Engineer: The target is a DUF2314 domain-containing protein from Cellulomonas.
Target sequence: MNLFRRSTPWTLADAVDRHARVPGAEATSALEVGDAVKLVVVPRDGLEERVWVRVTAVGDEELVGSLRSDPAELRGLHAGDAVTFERRHVLAIARRQPSDSPETPSEPDATVGK
Starting antibody, heavy and light variable chains: VH: QVQLVQSGAEVKKPGSSVKVSCKASGYTDTNYYIHWVRQAPGQGLEWIGYIKISSGNTEYNQKFKDKATITADESTNTAYMELSSLRSEDTAVYYCARLRFRDSYWGQGTLVTVSS VL: DIQMTQSPSTLSASVGDRVTITCSASSSVAVLHWYQQKPGKAPKLLIYTASNLASGVPARFSGSGSGTEFTLTISSLQPDDFATYYCHQPYDKPLTFGQGTKVEVK

The predicted pose of the binder on its target:
């Protein structure tokens, strides 16, 4: 039971509650910006959906991803929306390919100034 | 509900050390990080570092690497921060916090005053 | 280190005013928060991930921006909103805060 009351109309399921084999700690700790992960979105009302998000930020406790496509039925979530998740929510991982467009935040914006 | 309760205010002489505690309660999991943040009087917020409670793994802001030592006791859900070789510039309110992307929880703060 | 610069540093306003605070980062930030702090109290999270209201935060608060430029807006200032506001990036180590914007009574 999630003890936190959220303003969003959906939550994320723990992956182990939905699948017998899920990515382990080694795999989820190796997630990088640009990887894609599958999550289970559980609406307040209606059927849960499995969605893919592209990882955009990798924090110590949480990650942020961008939803890759509109959910089939779920309301309040659209392609491009930011989804905050934890490693325990990750049902599957699709690693970025060498030919993908990797995120490269190597260049500071020198024109913004100090 | 998550709650962080810190030890009481301290008055210290230059050159001494102080150890501030932060007891966490209301957790439904054990996989969390406690951060330490300082605020000198009339000043902004500075991040000191964190500890992962279950493993004891730490990371520090380089500015505070030689000043602060962060530890934890997983069995009591308590994080500690020890400040060494205190100087008047170390006078500040020190917060412990659980800093997440969607929420945050802060202790009430511990005033450490360093005066001769 | 990602330096966060807020503008203005101090703002005098009256109840009912629309208040706008900006935060400029020295390089692109992936995650940006806004905190409110009142004297003698710990910071309170207002906005997470640039534009999402934290639980229990009134709808008069809103946030926008991406990359290096972010804005906090209070659509109609209330007596409870006189406080200091900080932008914060919780992702790139060391974690950093803006220098703060004090919103005070005109």
């Amino acid at each position: 039971m999630n003890l936190f009351r959220r303003s969003t109309p959906w939550t994320l399921a723990d992956a182990v509650d939905r699948h017998a084999r899920v990515p382990g700690a080694e795999a989820t700790s190796a997630l990088e910006v640009g990887d894609a992960v599958k999550l289970v979105v559980v609406p307040r009302d209606g059927l849960e959906e499995r969605v893919w998000v592209r990882v955009t930020a990798v924090g110590d406790e949480e990650l942020v991803g961008s939803l890759r496509s509109d959910p089939a039925e779920l309301r309040g979530l659209h392609a491009g929306d930011a989804v905050t998740f934890e490693r325990r929510h990750v049902l599957a991982i699709a690693r970025r390919q060498p030919s993908d467009s990797p995120e490269t935040p190597s260049e500071p914006d020198a024109t913004v100034g100090k | 509900q998550v709650q962080l309760v810190q030890s009481g205010a301290e008055v210290k002489k230059p050159g001494s050390s102080v150890k501030v505690s932060c007891k966490a309660s209301g957790y439904t999991d054990t996989n969390y990080y406690i951060h330490w943040v300082r605020q000198a009087p009339g000043q902004g917020l500075e991040w000191i570092g964190y500890i992962k409670i279950s493993s004891g793994n730490t990371e520090y802001n380089q500015k505070f690497k030689d000043k602060a030592t962060i530890t934890a006791d997983e069995s009591t859900n308590t994080a500690y921060m020890e400040l060494s070789s205190l100087r008047s510039e170390d006078t500040a309110v020190y917060y412990c916090a659980r800093l997440r992307f969607r929420d945050s929880y802060w202790g009430q703060g511990t005033l450490v005053t360093v005066s001769s | 280190d990602i330096q966060m610069t807020q503008s203005p540093s101090t703002l005098s306003a009256s109840v009912g005013d629309r208040v706008t605070i900006t935060c400029s980062a020295s390089s692109s930030v992936a995650v940006l928060h806004w905190y409110q702090q009142k004297p003698g109290k710990a910071p309170k999270l207002l906005i997470y991930t640039a534009s999402n209201l934290a639980s229990g935060v009134p709808a008069r608060f809103s946030g926008s921006g991406s990359g290096t430029e972010f804005t906090l807006t209070i659509s109609s200032l209330q007596p409870d909103d006189f406080a200091t506001y900080y932008c914060h990036q919780p992702y790139d180590k060391p974690l950093t805060f803006g220098q703060g914007t004090k919103v005070e009574v005109k």
Every structure and every outcome discussed here is a model's prediction; no assay has measured any binding. Step one is glutamine in place of light Ala30. What does that substitution do to affinity for the target?

Analyst: Light Ala30, counting straight along the chain, sits in the first light-chain loop and only grazes the target's Thr56 and Ala57. The substitution is predicted to reduce affinity, so alanine stays. The model cannot place the glutamine firmly. A likely reason is that a longer, polar side chain gains nothing here to pay for its flexibility.

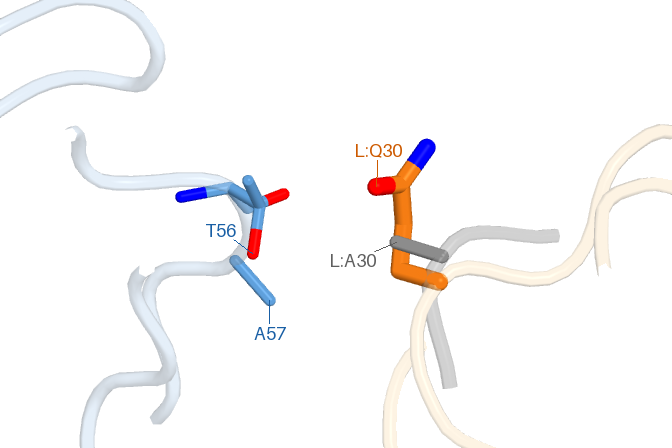
Close-up of glutamine in place of light Ala30, with the old side chain gray, the new one orange, and the target's Thr56 and Ala57 blue. Dashes in these pictures mark polar contacts in a single prediction; the description keeps to bonds found in a majority of the models.

Engineer: Next is threonine in place of heavy Phe101. What is the expected binding outcome relative to the best design so far?

Analyst: Heavy Phe101, in the third heavy-chain loop, lies against the target's Gly59, Glu62, Leu63, Val64 and Thr84, and its backbone hydrogen-bonds to Glu62. Binding is likely improved, by prediction, and the threonine is carried forward. It keeps the backbone bond, adds another hydrogen bond to Glu62 and still touches Thr84. The pose shifts, bringing light Val31 against the target's Val64 and light Tyr91 against Glu62, while heavy Arg102 leaves Thr84. Perhaps a small polar residue suits acidic Glu62 and leaves the greasy surface to the light chain.

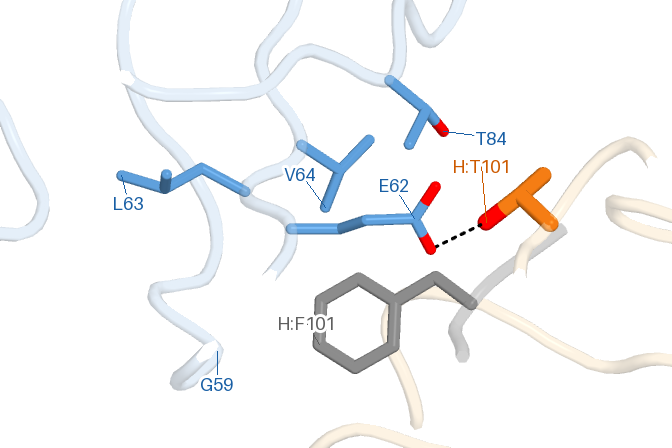
Close-up of threonine in place of heavy Phe101, with the target's Gly59, Glu62, Leu63, Val64 and Thr84.

Engineer: With heavy Thr101 in place, the next step is threonine for heavy Glu59. What verdict would you give it for binding?

Analyst: Heavy Glu59 is in the second heavy-chain loop, at the edge of the interface, where it has slight contact with the target's Asp60. The verdict is favourable: predicted binding goes up, and this threonine is kept too. Its own contact with Asp60 stays just as slight, but heavy Arg102 now rests against the target's Trp10. The likely gain is in charge, since glutamate and Asp60 are both negative and threonine is neutral.

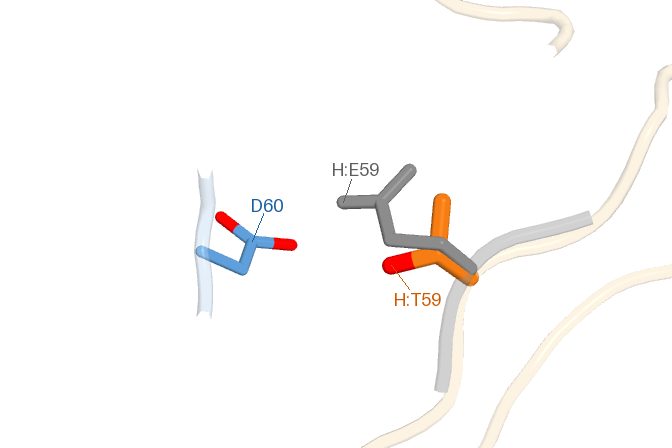
Close-up of threonine in place of heavy Glu59, with the target's Asp60.

Engineer: The background has changed, so glutamine in place of light Ala30 comes up again. Does it raise or reduce affinity now?

Analyst: The alanine still makes only marginal contact with the target's Thr56 and Ala57. The model again expects reduced affinity, and alanine stays. This time the glutamine does settle against Ala57, so the extra contact does not bring a benefit. Setting a polar side chain against a small nonpolar one is probably a poor trade.

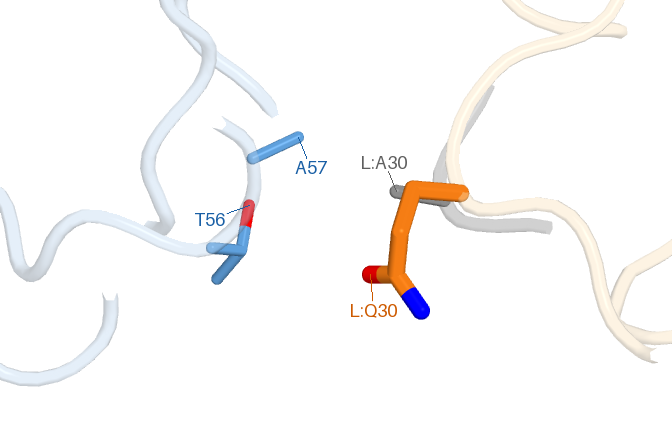
Close-up of glutamine in place of light Ala30 in the newer design, with the target's Thr56 and Ala57.

Engineer: Now isoleucine in place of light Val31, one position along. What is the expected outcome against the best design so far?

Analyst: Light Val31 rests on the target's Val64, one nonpolar side chain against another. Binding is likely impaired, and by a large margin in the prediction, so valine stays. Isoleucine touches the same Val64, so the contacts do not explain the drop. The extra bulk may be more than a snug spot allows, but that is only a guess.

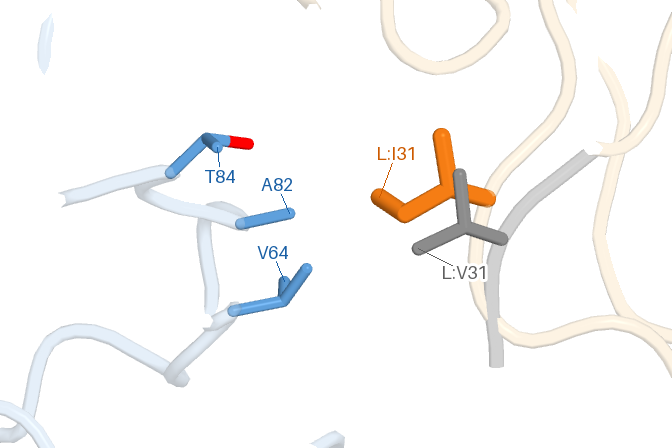
Close-up of isoleucine in place of light Val31, with the target's Val64, Ala82 and Thr84.

Engineer: Leucine in place of light Tyr91 is next. What is the verdict for binding?

Analyst: Light Tyr91, in the third light-chain loop, has the broadest reach of any residue in the best design so far: the target's Ala57, Val58, Gly59, Glu62, Leu63 and Val64. The verdict is unfavourable, with predicted binding falling sharply, and tyrosine stays. The pose shifts and leucine keeps only Glu62. It is nonpolar but smaller and has no ring, so it probably cannot cover the same surface.

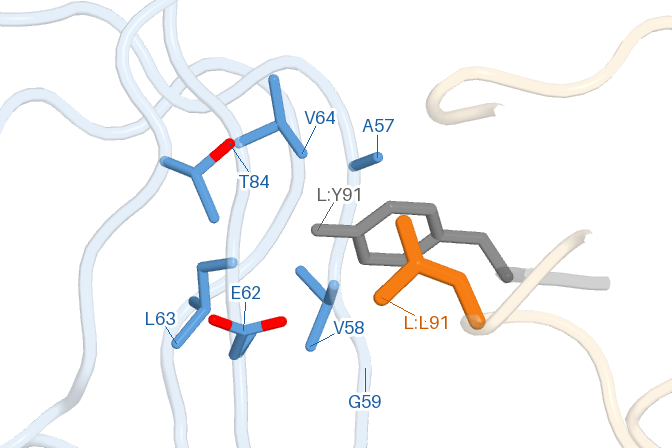
Close-up of leucine in place of light Tyr91, with the target's Ala57, Val58, Gly59, Glu62, Leu63, Val64 and Thr84.

Engineer: What does tyrosine in place of light Lys93 do to affinity?

Analyst: Light Lys93, in the same loop, forms a salt bridge with the target's Asp60. The substitution is predicted to reduce affinity greatly, so lysine stays. The model finds no reliable position for the new tyrosine. The simplest inference is that Asp60 loses its positive partner, and an uncharged ring does not replace it.

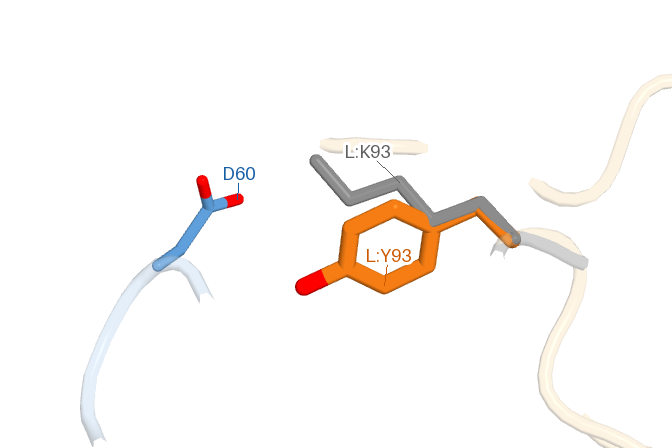
Close-up of tyrosine in place of light Lys93, laid onto the earlier design's pose, with the target's Asp60.

Engineer: Back to heavy position 59, with isoleucine in place of the newly adopted Thr59. What outcome is expected relative to the best design so far?

Analyst: Heavy Thr59 just reaches the target's Asp60. Binding is likely impaired in the prediction, and threonine stays. Isoleucine has no lasting contact with the target. Heavy Arg100 picks up a salt bridge with the target's Glu61, but heavy Arg102 loses its side-chain hydrogen bond to the backbone of Trp10. Isoleucine is as neutral as threonine, so removing the charge is not enough; a greasy side chain probably suits the surroundings of Asp60 less well than a polar one.

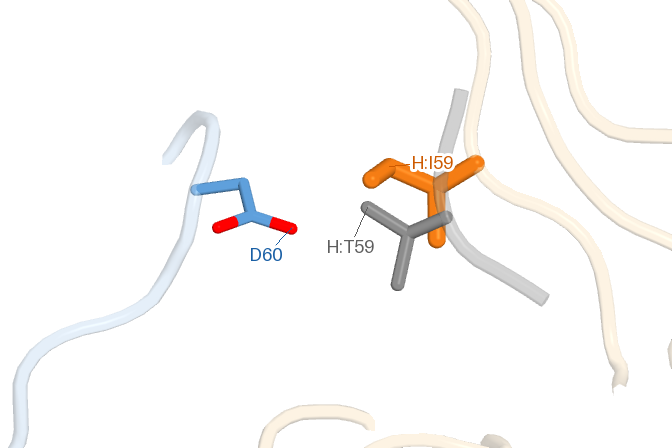
Close-up of isoleucine in place of heavy Thr59, with the target's Asp60.

Engineer: Arginine in place of heavy Tyr33 would put a positive charge near acidic residues. What is the verdict?

Analyst: Heavy Tyr33, in the first heavy-chain loop, lies against the target's Asp60 and Glu61. The verdict is unfavourable: predicted binding drops a long way, and tyrosine stays. Opposite charges might have been expected to help, yet the model cannot settle the arginine anywhere. The contacts give no clear cause; perhaps the flat ring matters more here than charge.

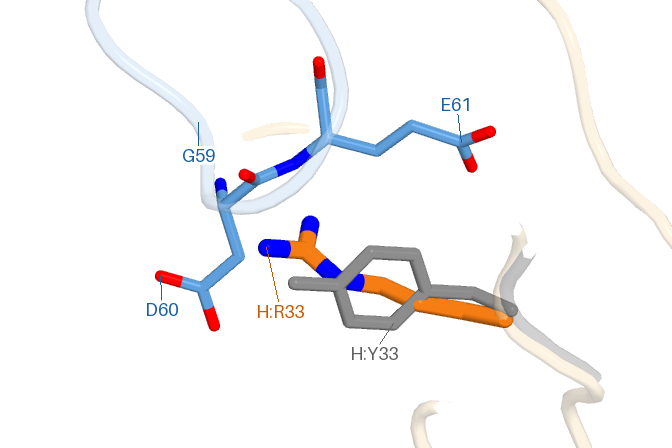
Close-up of arginine in place of heavy Tyr33, laid onto the earlier design's pose, with the target's Gly59, Asp60 and Glu61.

Engineer: What does isoleucine in place of heavy Arg102 do to affinity for the target?

Analyst: Heavy Arg102, in the third heavy-chain loop, lies along the target's Thr8 and Trp10, and its side chain hydrogen-bonds to the backbone of Trp10. The model expects reduced affinity, and arginine stays. The pose shifts and isoleucine holds on to nothing on the target. Heavy Arg100 gains a salt bridge with Glu62, which evidently does not make up for it. Isoleucine is shorter and cannot form the lost hydrogen bond, a plausible reason for the decline.

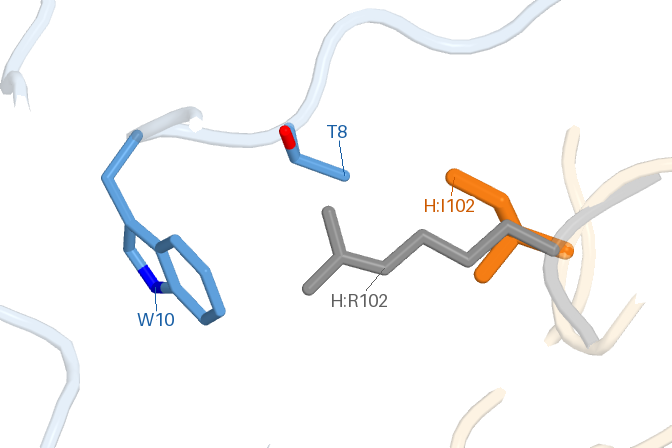
Close-up of isoleucine in place of heavy Arg102, with the target's Thr8 and Trp10.

Engineer: Phenylalanine in place of light Thr49 adds bulk in the second light-chain loop. What is the expected binding outcome?

Analyst: Light Thr49 makes only faint contact with the target's Ala82 and Thr84. Binding is likely much impaired, by prediction, and threonine stays. The phenylalanine does find nonpolar company in Val64 and Ala82, but the pose shifts. Heavy Arg100 gains salt bridges with Glu61 and Glu62 and moves away from the like-charged Arg88, while heavy Arg102 loses its hold on Trp10. The large ring probably forces this rearrangement, at a net cost.

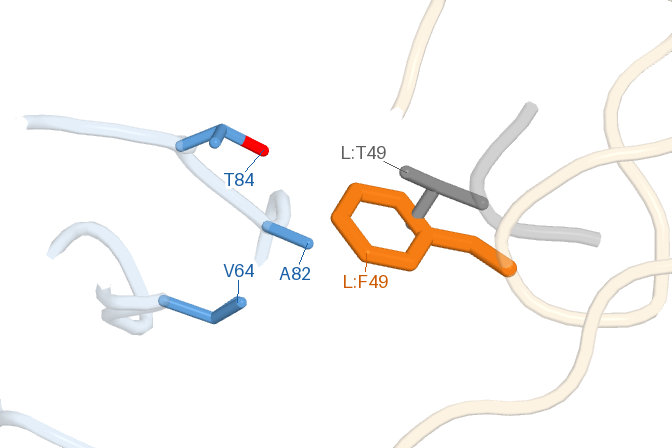
Close-up of phenylalanine in place of light Thr49, with the target's Val64, Ala82 and Thr84.

Engineer: Now a reversal: phenylalanine in place of heavy Thr101, with heavy Thr59 kept. What verdict does that get?

Analyst: Heavy Thr101 has two hydrogen bonds to the target's Glu62, one from its backbone, and touches Thr84. The verdict is unfavourable, with a large predicted loss, so threonine stays. Phenylalanine regains Gly59, Leu63 and Val64 and keeps the backbone bond. The pose shifts, heavy Arg100 gains salt bridges with Glu61 and Glu62, and heavy Arg102 leaves Trp10. More contact is not better binding here; the bulky ring probably crowds out a better arrangement.

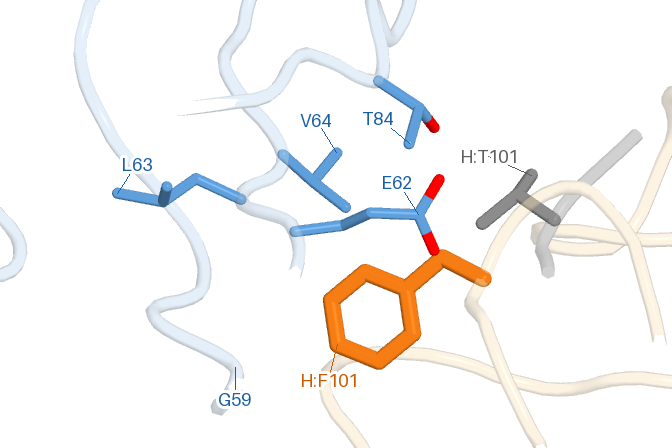
Close-up of phenylalanine in place of heavy Thr101, with the target's Gly59, Glu62, Leu63, Val64 and Thr84.

Engineer: Tryptophan in place of heavy Arg102 would set a large ring near the target's Trp10. Does affinity go up or down?

Analyst: The arginine's links are to Thr8 and Trp10, including the hydrogen bond to the Trp10 backbone. Affinity is predicted to go down, and by a lot; arginine stays. Tryptophan touches the target's Arg6, Trp10, Thr11, Leu12 and Thr84, and its side chain hydrogen-bonds to the Thr84 backbone. Light Tyr91 also gains a hydrogen bond to the Glu62 backbone. That list looks rich, so the contacts do not explain the loss, though the pose shifts, possibly to make room for the bulk.

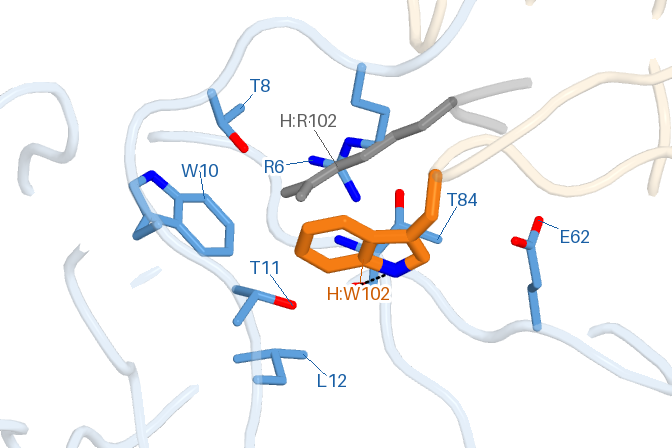
Close-up of tryptophan in place of heavy Arg102, with the target's Arg6, Thr8, Trp10, Thr11, Leu12, Glu62 and Thr84.

Engineer: Leucine is another option in place of heavy Arg102. What is expected relative to the best design so far?

Analyst: The same contacts with Thr8 and Trp10 are at stake. Binding is likely impaired in the prediction, and arginine stays. Leucine, like isoleucine, keeps no stable contact with the target, and light Tyr91 loses touch with Leu63. Again, a nonpolar side chain cannot replace the arginine's hydrogen bond, which probably contributes to the loss.

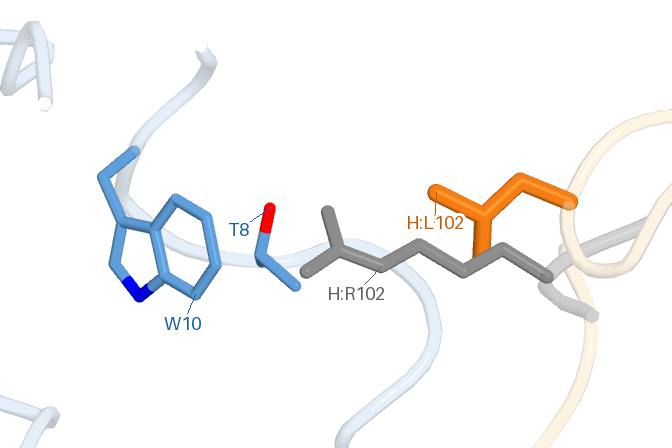
Close-up of leucine in place of heavy Arg102, with the target's Thr8 and Trp10.

Engineer: What is the verdict on glutamate in place of light Tyr91?

Analyst: The tyrosine covers that wide patch from Ala57 to Val64. The verdict is unfavourable; predicted binding falls steeply, and tyrosine stays. The glutamate has no dependable position in the model. A negative charge is probably unwelcome beside the target's Glu62 and its nonpolar neighbours.

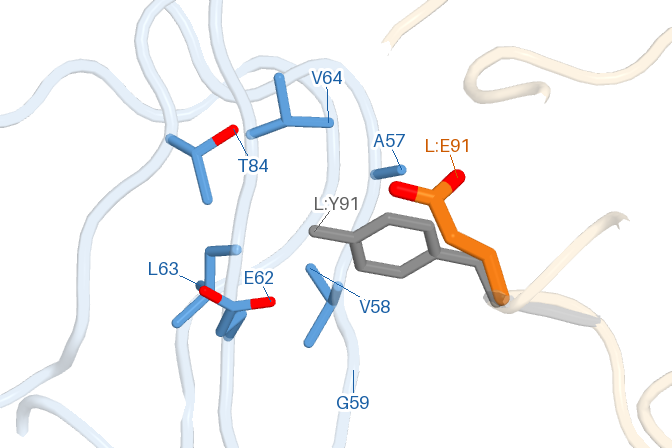
Close-up of glutamate in place of light Tyr91, laid onto the earlier design's pose, with the target's Ala57, Val58, Gly59, Glu62, Leu63, Val64 and Thr84.

Engineer: And threonine in place of light Lys93: what does it do to affinity?

Analyst: The lysine's salt bridge with the target's Asp60 is what this substitution removes. Affinity is predicted to be greatly reduced, and lysine stays. The model is unsure where the threonine sits. As with tyrosine at this position, the missing positive charge is the likely cause.

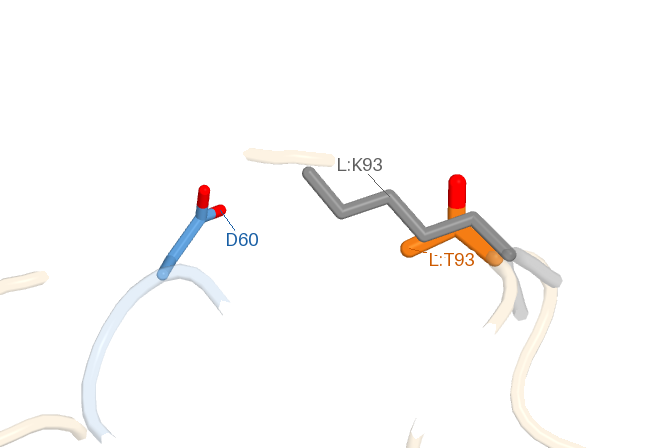
Close-up of threonine in place of light Lys93, laid onto the earlier design's pose, with the target's Asp60.

Engineer: Tyrosine in place of heavy Arg100 moves that residue away from the like charge of the target's Arg88. What outcome is expected?

Analyst: Heavy Arg100, in the third heavy-chain loop, lies on the target's Glu62 and forms a salt bridge with Glu86, despite Arg88 nearby. Binding is likely far worse, by prediction, and arginine stays. The tyrosine cannot be placed with confidence. Losing the positive charge among acidic residues probably costs more than easing the repulsion from Arg88 returns.

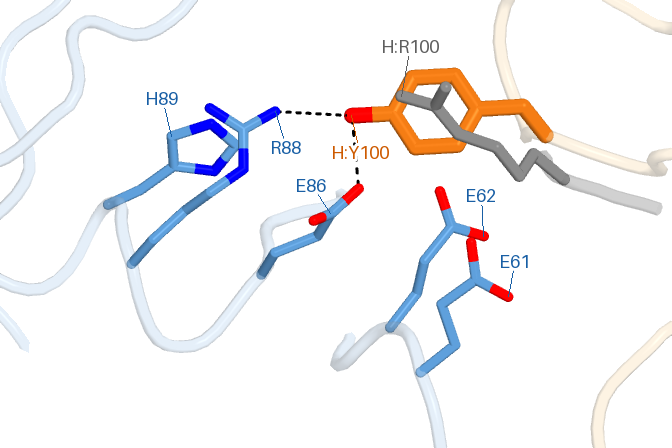
Close-up of tyrosine in place of heavy Arg100, with the target's Glu61, Glu62, Glu86, Arg88 and His89.

Engineer: Which design stands at the end?

Analyst: The one with heavy Thr59 and heavy Thr101, predicted to bind far better than the start, with moderate confidence in its modelled interface.
Final heavy and light variable chains: VH: QVQLVQSGAEVKKPGSSVKVSCKASGYTDTNYYIHWVRQAPGQGLEWIGYIKISSGNTTYNQKFKDKATITADESTNTAYMELSSLRSEDTAVYYCARLRTRDSYWGQGTLVTVSS VL: DIQMTQSPSTLSASVGDRVTITCSASSSVAVLHWYQQKPGKAPKLLIYTASNLASGVPARFSGSGSGTEFTLTISSLQPDDFATYYCHQPYDKPLTFGQGTKVEVK

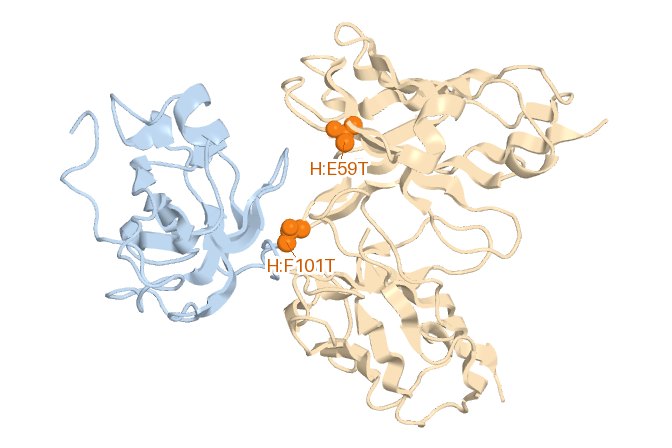
The whole final complex, with the target pale blue, the binder pale orange, and the side chains that differ from the start as orange spheres.

Engineer: What does this target want from a binder?

Analyst: The predictions favor positive charge facing its acidic stretch. Light Lys93 pairs with Asp60 and heavy Arg100 with Glu86, and neither tolerates the neutral replacements tried. Heavy Arg98 pairs with Glu61, and heavy Tyr50 contacts Asp60, but neither was varied. Charge is not a cure-all, though: heavy Tyr33 should stay aromatic rather than become arginine.

Light Tyr91 should keep its broad ring over the patch from Ala57 to Val64; leucine and glutamate both fail there in the model. Heavy Arg102 should keep its reach to Trp10, since isoleucine, leucine and tryptophan are all predicted to be worse. Small polar threonine is favored at heavy 101, beside Glu62, and at heavy 59, near Asp60, where glutamate and isoleucine both do less well.

What to avoid is added size at light Ala30, Val31 and Thr49, where each larger side chain tried is predicted to hurt, for reasons the contacts only partly show. Above all, a longer list of contacts is no guarantee of stronger predicted binding.